# Fitting a helix and a strand to a Christensenella metal-binding protein

This site on a metal-binding protein from Christensenella posed two chemical problems. A patch of aliphatic and aromatic side chains needed covering, and an adjacent strand edge offered backbone groups for hydrogen bonding. An 85-residue minibinder met the patch with its first helix and the edge with its second strand. All structures and changes in binding described here came from computation, not experiment.

Target sequence: MFCAPVKVPGINFYPELRPLCEMNNCGCFATNWGCPPGCGSVDTLSAKVRAYPLGLVYQYVGKLADSFDVEGMMETNRVFNGITLAIKDYLSKNCSDFLVLGAGKCNICETCTYPDAPCRFPDLTNVSVEACGINVSELCSQCGLDYIHGPNTVTNTGLILYHDTSL

Starting binder: RSMLLRIHVFFLRLASKMAKESKKPTYFSMRLSKNRTFEIDVYEPEDGEDGEEIDDKLMDKIEAIADNDDLSDDEIIEKLRELGQ

Computed backbone of the complex, before any changes:
Amino acid sequence: MFCAPVKVPGINFYPELRPLCEMNNCGCFATNWGCPPGCGSVDTLSAKVRAYPLGLVYQYVGKLADSFDVEGMMETNRVFNGITLAIKDYLSKNCSDFLVLGAGKCNICETCTYPDAPCRFPDLTNVSVEACGINVSELCSQCGLDYIHGPNTVTNTGLILYHDTSL
Amino acid sequence: RSMLLRIHVFFLRLASKMAKESKKPTYFSMRLSKNRTFEIDVYEPEDGEDGEEIDDKLMDKIEAIADNDDLSDDEIIEKLRELGQ
């Protein structure tokens, strides 16, 4: 696990990233409350992020048998989603104002209520860093983290938003 | 105590829990860089490699440093860097 601090005013936002997600290359567009359009516009999400002065980039690096190890990639994401939930649980008990961004789609429920009903767990919905219009490779470079941690690895990257005196 | 430092201590606890749930002997390393990057590795040691095993005693030392009101945040970070070496 890796983490590094970043100043939120230094984060760049790229609204043009949203159309790439809308091409649905991953198959997750309009399938859950954490992905577009259910998570809201890039303008709304980026404004929420910019309301915080401080960020902490966090990563989990999984080892892969080879570059085609889909099971290893899925296991890495499963572990990372557990880390994201553990962070949310900790901050909910210790911090009055925070935002936690993860990686990939929301997988909290076996079957998402999107679009037919409101999210069952709105405080736990997984919204990715990319959904906010943030280039994750650039973000990692800005805080001195590697975006890719070597051959036969996969990295999941998230962002914690907070205040100096968040209690 | 700063929120950043509190989150770093939480990550150390989380890494300790993950290592305890491992079926293999696992060690950790902690490196705090010049830009305050925390690196927490949970790994299986190589043959003849020395390392510090993650246990409740190590976590007690970390928490005693982090909870010391007489230390500044910078002093706490330096003591945690020394403990991880």
């Amino acid at each position: 696990m890796f983490c590094a601090p970043v100043k939120v005013p230094g984060i760049n936002f790229y609204p043009e990233l949203r159309p790439l997600c809308e091409m649905n290359n991953c198959g997750c567009f309009a399938t859950n409350w954490g992905c577009p359009p259910g998570c809201g516009s890039v303008d709304t999400l980026s404004a929420k992020v910019r309301a915080y002065p401080l960020g902490l980039v966090y990563q989990y690096v999984g080892k892969l048998a080879d570059s085609f190890d889909v099971e290893g990639m899925m296991e890495t994401n499963r572990v990372f989603n557990g880390i994201t939930l553990a962070i949310k649980d900790y901050l909910s008990k210790n911090c009055s104002d925070f935002l936690v961004l993860g990686a990939g789609k929301c997988n909290i429920c076996e079957t998402c209520t999107y679009p037919d009903a409101p999210c069952r767990f709105p405080d736990l919905t997984n919204v990715s860093v990319e959904a906010c219009g943030i280039n994750v490779s650039e973000l990692c470079s800005q805080c001195g983290l590697d975006y890719i941690h070597g051959p036969n690895t996969v990295t999941n990257t998230g962002l914690i938003l907070y205040h100096d005196t968040s209690l | 105590r700063s929120m950043l430092l509190r989150i770093h201590v939480f990550f150390l606890r989380l890494a300790s829990k993950m290592a305890k749930e491992s079926k293999k002997p696992t060690y950790f390393s902690m490196r705090l860089s010049k830009n305050r990057t925390f690196e927490i590795d949970v790994y299986e040691p190589e043959d003849g490699e020395d390392g510090e095993e993650i246990d409740d005693k190590l976590m007690d030392k970390i928490e005693a440093i982090a909870d010391n009101d007489d230390l500044s945040d910078d002093e706490i970070i330096e003591k945690l860097r020394e403990l991880g070496q």

Each candidate was made from, and compared with, the best design so far, called the reference.

## I7L/V42F

Binder I7, on the first helix, lay against target L56, L91 and I160, while binder V42, on the second strand, had no steady partner. The candidate outperformed the start in silico and became the reference.

L7 kept target L56 and I160 and exchanged L91 for Y90 and Y162; F42 made no lasting contact. Leucine may have fitted the patch better, but neither substitution was tested alone.

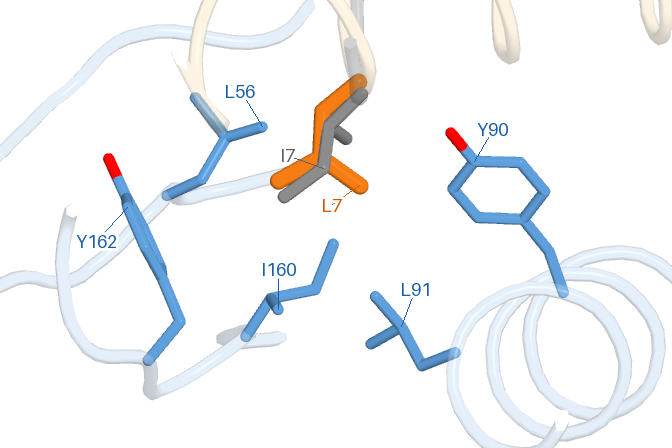
I7L among target L56, Y90, L91, I160 and Y162, with the old side chain gray, the new one orange and target residues blue. These views use one predicted model apiece and draw its polar contacts as dashes; a bond that most other predictions lack is treated as absent in the text.

## L4K/E39Q

Binder L4 touched target P5 and L56 from the helix, and binder E39 touched target F2 from the strand. The pair was predicted to be neutral, and the reference stood.

K4 moved to target Y162, while Q39 stayed on target F2. Binder F38 lost its backbone hydrogen bond to target C3, and binder R36 left target P5, but new packing elsewhere may have compensated.

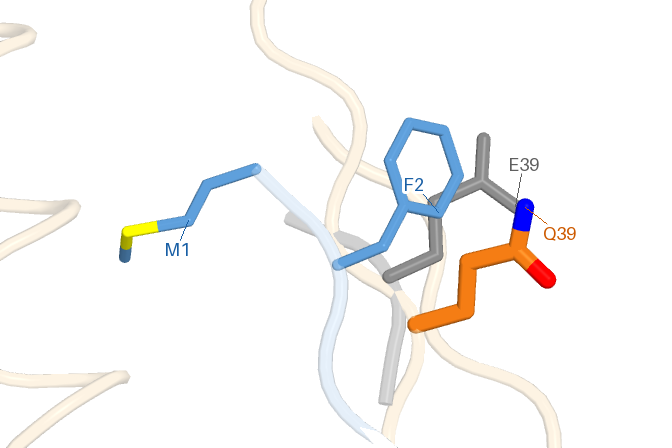
E39Q beside target M1 and F2.

## L7Y

Binder L7 sat among target L56, Y90, I160 and Y162. With tyrosine there, the design was less likely to bind, by the model, and was set aside.

Y7 reached target L91 in place of Y90, while binder M3 and L4 lost target C95 and L56, respectively. The larger ring probably disturbed the neighboring helical turn.

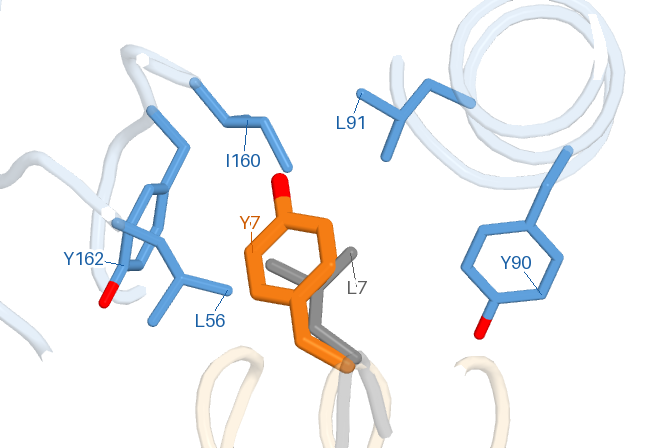
L7Y amid target L56, Y90, L91, I160 and Y162.

## E39F

Phenylalanine replaced binder E39, which rested on target F2. The candidate performed on a par with the reference in silico and was not kept.

F39 still touched target F2. Two aromatic rings can pack well together, but here a ring apparently offered little over glutamate.

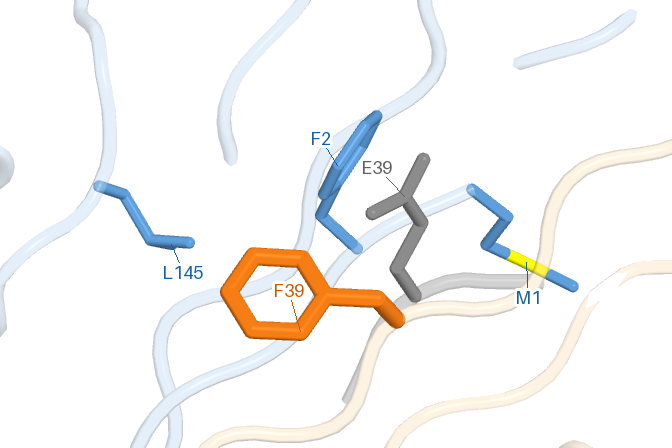
E39F with target M1, F2 and L145.

## L7A

Alanine replaced binder L7, the neighbor of target L56, Y90, I160 and Y162. The substitution was predicted to be strongly deleterious, so leucine stayed.

The model could not place this binder reliably. A methyl group was presumably too small to fill the space, which, alongside the tyrosine result, suggested a preference for intermediate size.

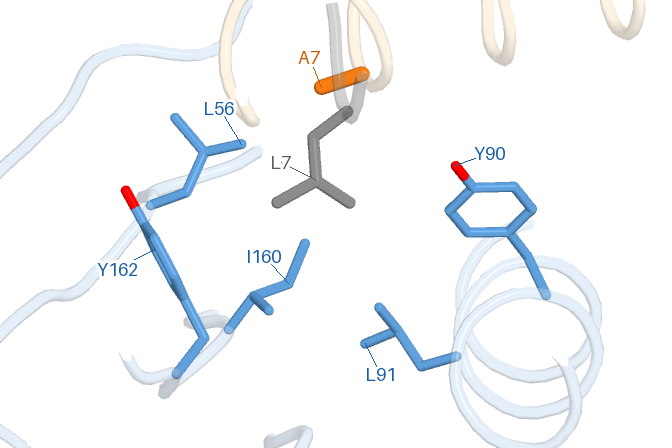
L7A laid onto the reference's pose, with target L56, Y90, L91, I160 and Y162.

## M3F/L4R/R36L

Binder M3 contacted target C95 and Y162, binder L4 met target P5 and L56, and binder R36 reached target P5 from the second strand. This combination underperformed in silico and was dropped.

F3 lay against target L91 and Y162, R4 retained only target P5, and L36 had no steady partner. Binder L7 also lost target Y162. Poorer packing in either helix or strand could have been responsible.

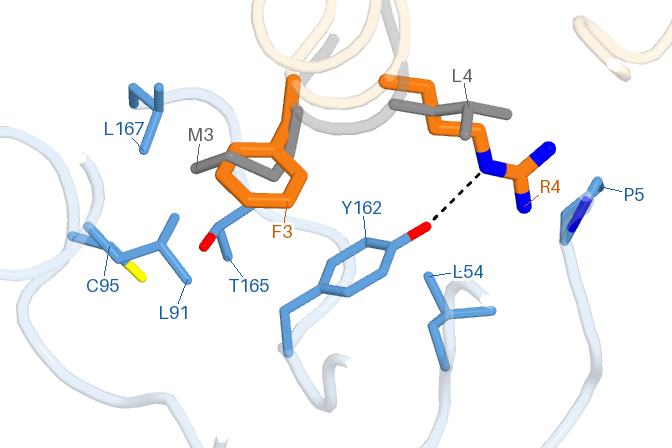
M3F/L4R near target P5, L54, L91, C95, Y162, T165 and L167.

## F10I/A15Y/E39M

On the binder's helix, F10 covered target A86, I87 and Y90, and A15 grazed target M1; on its strand, E39 met target F2. By the model, the candidate was far less likely to bind, and it was discarded.

No dependable arrangement of the complex emerged. Losing the ring at position 10 or crowding position 15 seemed plausible causes, although the substitutions could not be separated.

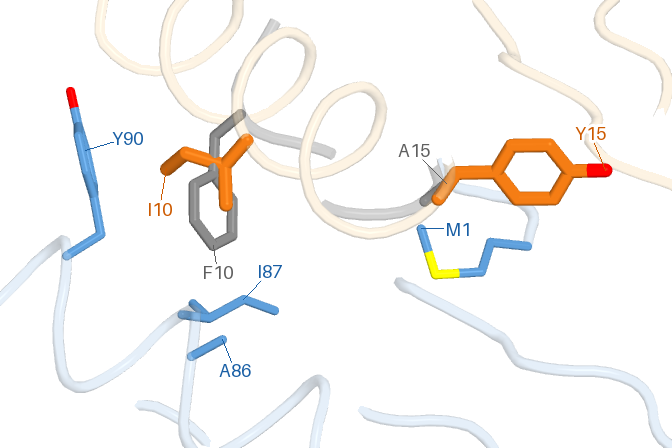
F10I/A15Y with target M1, A86, I87 and Y90.

## F38L

Binder F38, on the second strand, lay against target C3 and shared a backbone hydrogen bond with it. The leucine candidate outperformed the reference by a wide margin in silico and took its place.

L38 preserved both interactions. Binder I40 gained packing against target M1, while binder F11 lost target L56. The smaller side chain may have let the strands settle together, though these modest changes did not fully explain so large a gain.

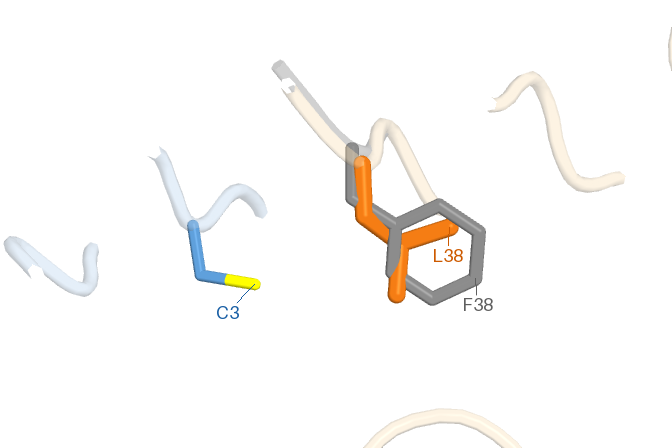
F38L next to target C3.

## R36W/E39Y

Binder R36 and E39 rested on target P5 and F2, respectively. Making both aromatic was predicted to be highly deleterious, and the reference was retained.

Neither new ring held a steady contact. Binder L38 lost its hydrogen bond to target C3, and binder Y27 formed a backbone bond to target M1, suggesting a different docking arrangement. The earlier tolerance of F39 cast more suspicion on W36.

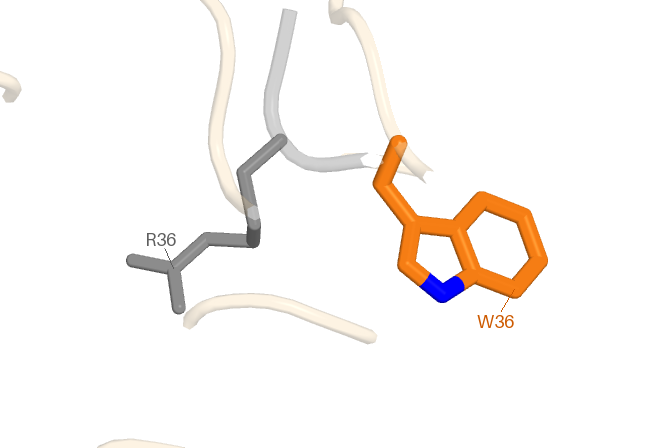
R36W with the old binder laid onto the new pose, where no target residue was near enough to draw.

## R36M

Binder R36, in contact with target P5, became methionine. The model rated the candidate about as likely to bind as the reference, which kept its arginine.

M36 also reached target P5. A long, flexible side chain therefore seemed sufficient here, even without a positive charge.

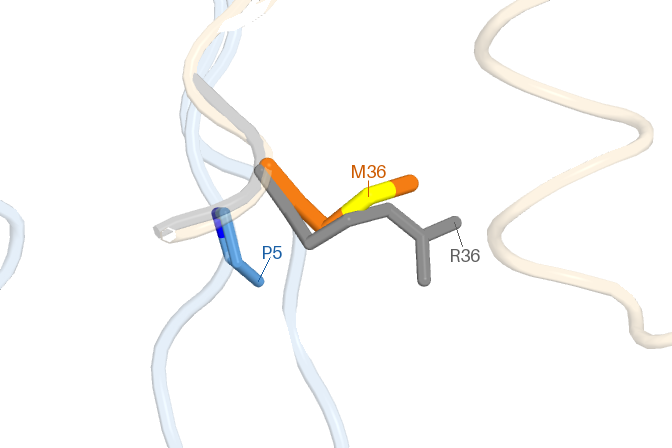
R36M beside target P5.

## F11W/M18F

On the binder's helix, F11 nestled among target M1, C3, Y58, I87 and I160, and M18 met target M1, Y60 and I83. The enlarged pair underperformed in silico and was not carried forward.

W11 gained target F2 and I83 but lost I160, while F18 exchanged target Y60 for V79. The extra bulk may have spoiled an already close fit at either position.

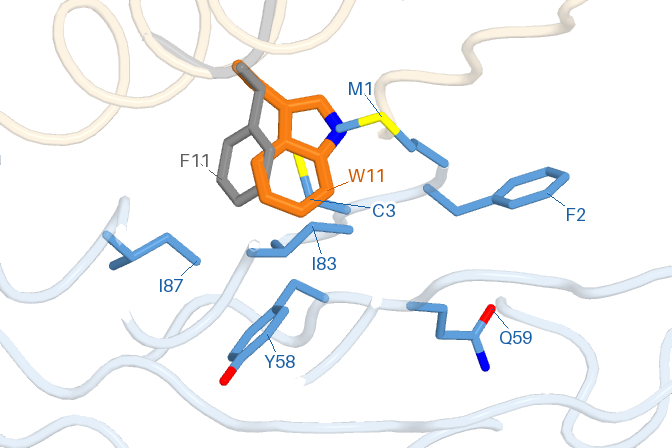
F11W surrounded by target M1, F2, C3, Y58, Q59, I83 and I87.

## M3L

Near the start of the helix, binder M3 touched target Y162. Leucine there was predicted to be neutral and was not adopted.

L3 kept that contact and added a backbone hydrogen bond to target T165, while binder L7 lost target Y162. A bond to a terminal loop may have been worth little, since ordering a flexible segment costs entropy.

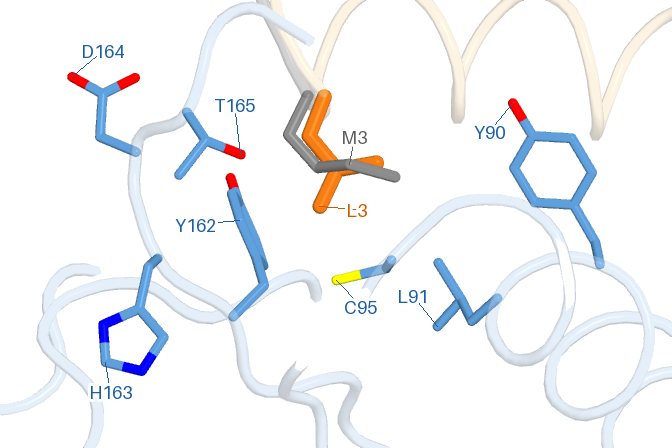
M3L with target Y90, L91, C95, Y162, H163, D164 and T165.

## S2K/L4W/I40W

Binder S2, in a loop, brushed target D164, and binder L4 met target P5 and L56. Binder I40 held target M1 through packing and a backbone hydrogen bond. In silico, the candidate underperformed badly, leaving the reference unchanged.

K2 only skimmed target D164 and T165, and W4 shifted to target Y162. W40 lost both interactions with target M1 and scarcely reached C3. Binder R36 and T37 also lost their partners, so one or both tryptophans may have displaced the strand.

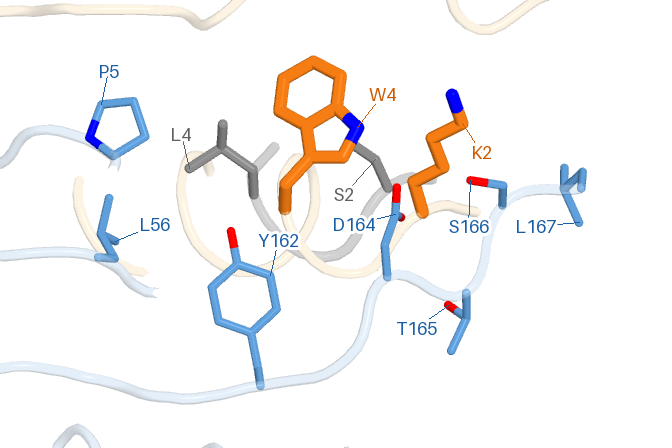
S2K/L4W near target P5, L56, Y162, D164, T165, S166 and L167.

## T37I/E49D

Binder T37, on the second strand, touched target A4, whereas binder E49 lay in a loop without a steady partner. Predicted binding was essentially unchanged, and neither substitution was kept.

I37 added target G144 to A4, and D49 remained unengaged. The added contact was apparently too peripheral to matter.

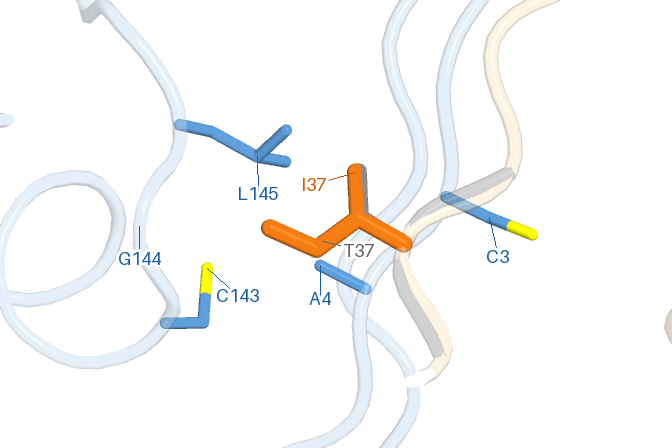
T37I among target C3, A4, C143, G144 and L145.

## S33N/E39Q/D55T

Binder E39 lay on target F2. Binder S33, on the first strand, and D55, on the second helix, made no sustained target contact. This candidate was more likely to bind, by the model, and became the reference.

Q39 remained on target F2, and N33 and T55 found no partners, so the contacts did not explain the gain. Removing negative charge might have helped, but E39Q had earlier been part of a neutral pair, and no single substitution could be credited.

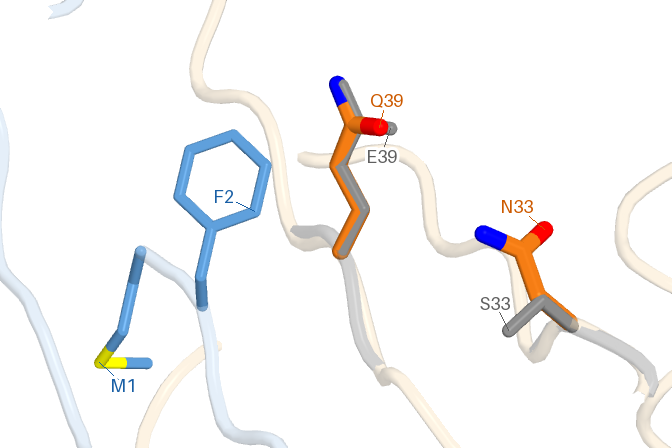
S33N/E39Q with target M1 and F2.

## T37I

Binder T37, still against target A4, was changed to isoleucine on its own. The candidate roughly matched the reference in silico, and threonine stayed.

I37 again touched target A4 and G144, and binder L7 regained target I160. Both threonine and isoleucine are beta-branched and suit strands, which may have made them interchangeable.

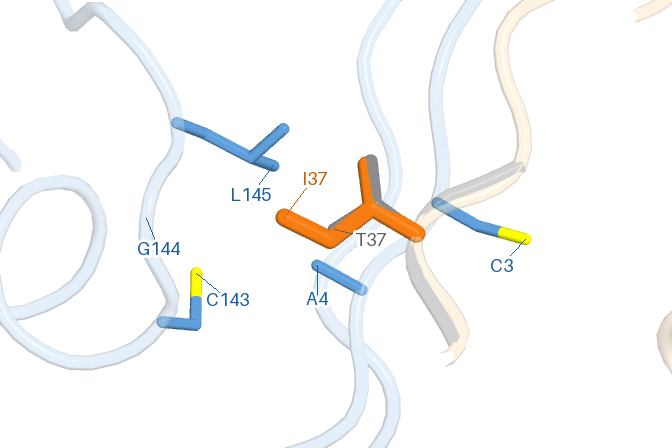
T37I alongside target C3, A4, C143, G144 and L145.

## N35F/R36Y/Q39K

Binder N35, in a loop, grazed target P5, while binder R36 and Q39 rested on target P5 and F2, respectively. Together, the substitutions were predicted to be severely deleterious and were rejected.

None of the new side chains kept a steady contact. As with R36W/E39Y, binder L38 lost its bond to target C3 and binder Y27 paired with target M1. An aromatic residue at position 36 may have encouraged this rearrangement in both candidates.

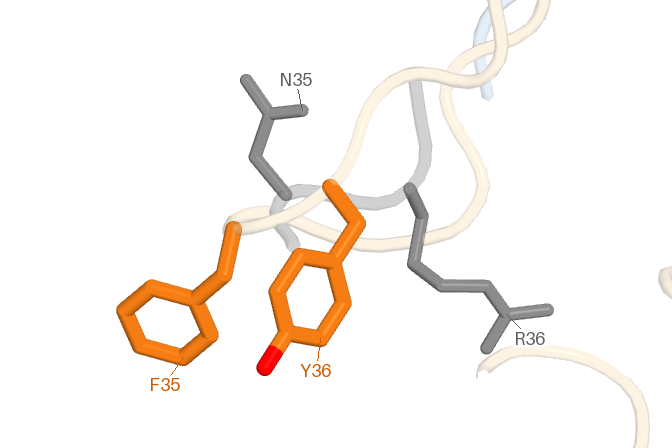
N35F/R36Y with the old binder laid onto the new pose and no target residue close enough to show.

## R36N/P45G/E63D

Binder R36 touched target P5; binder P45, in a loop, and E63, on the second helix, had no steady partners. The model judged the candidate much less likely to bind, and the reference held.

None of the new residues engaged the target. The backbone bond to target C3 passed from binder L38 to I40, and binder T37 moved from target A4 to P5, suggesting that the strand had slipped. Asparagine may have been too short, although the glycine could also have loosened the binder.

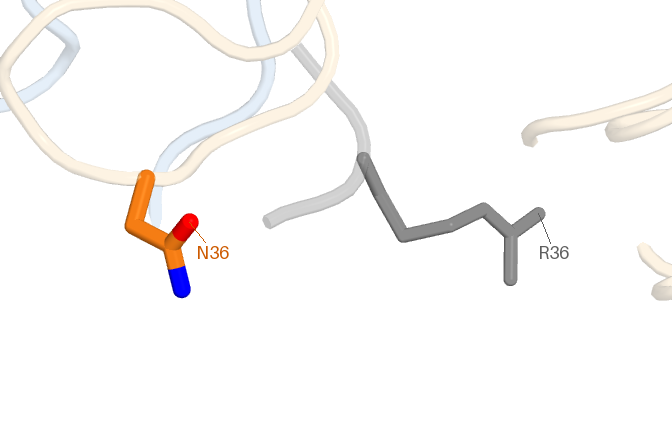
R36N with the old binder laid onto the new pose, without any target residue in drawing range.

## The final design

The best design was the S33N/E39Q/D55T candidate, which also carried I7L/V42F and F38L. It far outperformed the start in silico, and its interface was predicted with confidence. In that complex, binder F42 also touched target M1.

Final binder: RSMLLRLHVFFLRLASKMAKESKKPTYFSMRLNKNRTLQIDFYEPEDGEDGEEITDKLMDKIEAIADNDDLSDDEIIEKLRELGQ

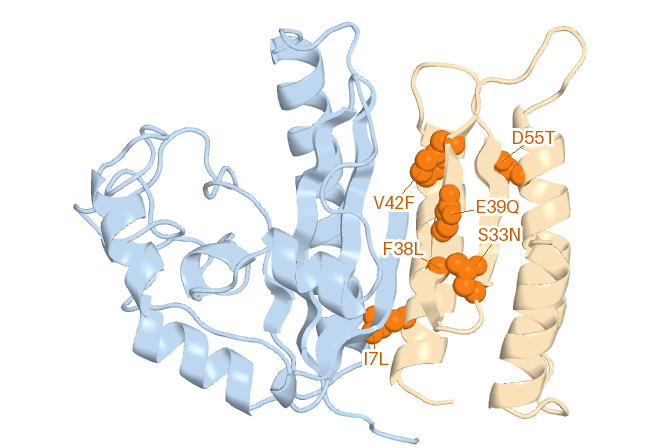
The whole final complex, with the target pale blue, the binder pale orange and side chains that differ from the start as orange spheres.

## What this target wanted from a binder

The predictions favored a binder helix with a closely fitted hydrophobic face. Leucine at position 7 suited target L56, Y90 and Y162 better than tyrosine, and far better than alanine. Binder F10 and L14 covered the target helix around A86, binder F11 bridged that helix and the target's strands, and binder M3, L4 and M18 extended the face. Binder R6 added a hydrogen bond to the backbone of target N94.

Along the binder's strand, the predictions favored backbone pairing of L38 with target C3 and of I40 with target M1. Leucine in place of phenylalanine at position 38 was the only gain traced to a single substitution. Position 36 did best with a long, flexible arginine or methionine reaching target P5. Position 37 accepted threonine or isoleucine, and position 39 accepted glutamate, glutamine or phenylalanine.

The model disfavored candidates with aromatic or shorter residues at binder position 36, tryptophan at 11 or 40, or no ring at 10, although each of these warnings came from combined substitutions. Overall, it preferred side chains that filled the hydrophobic patch while leaving the strands in register.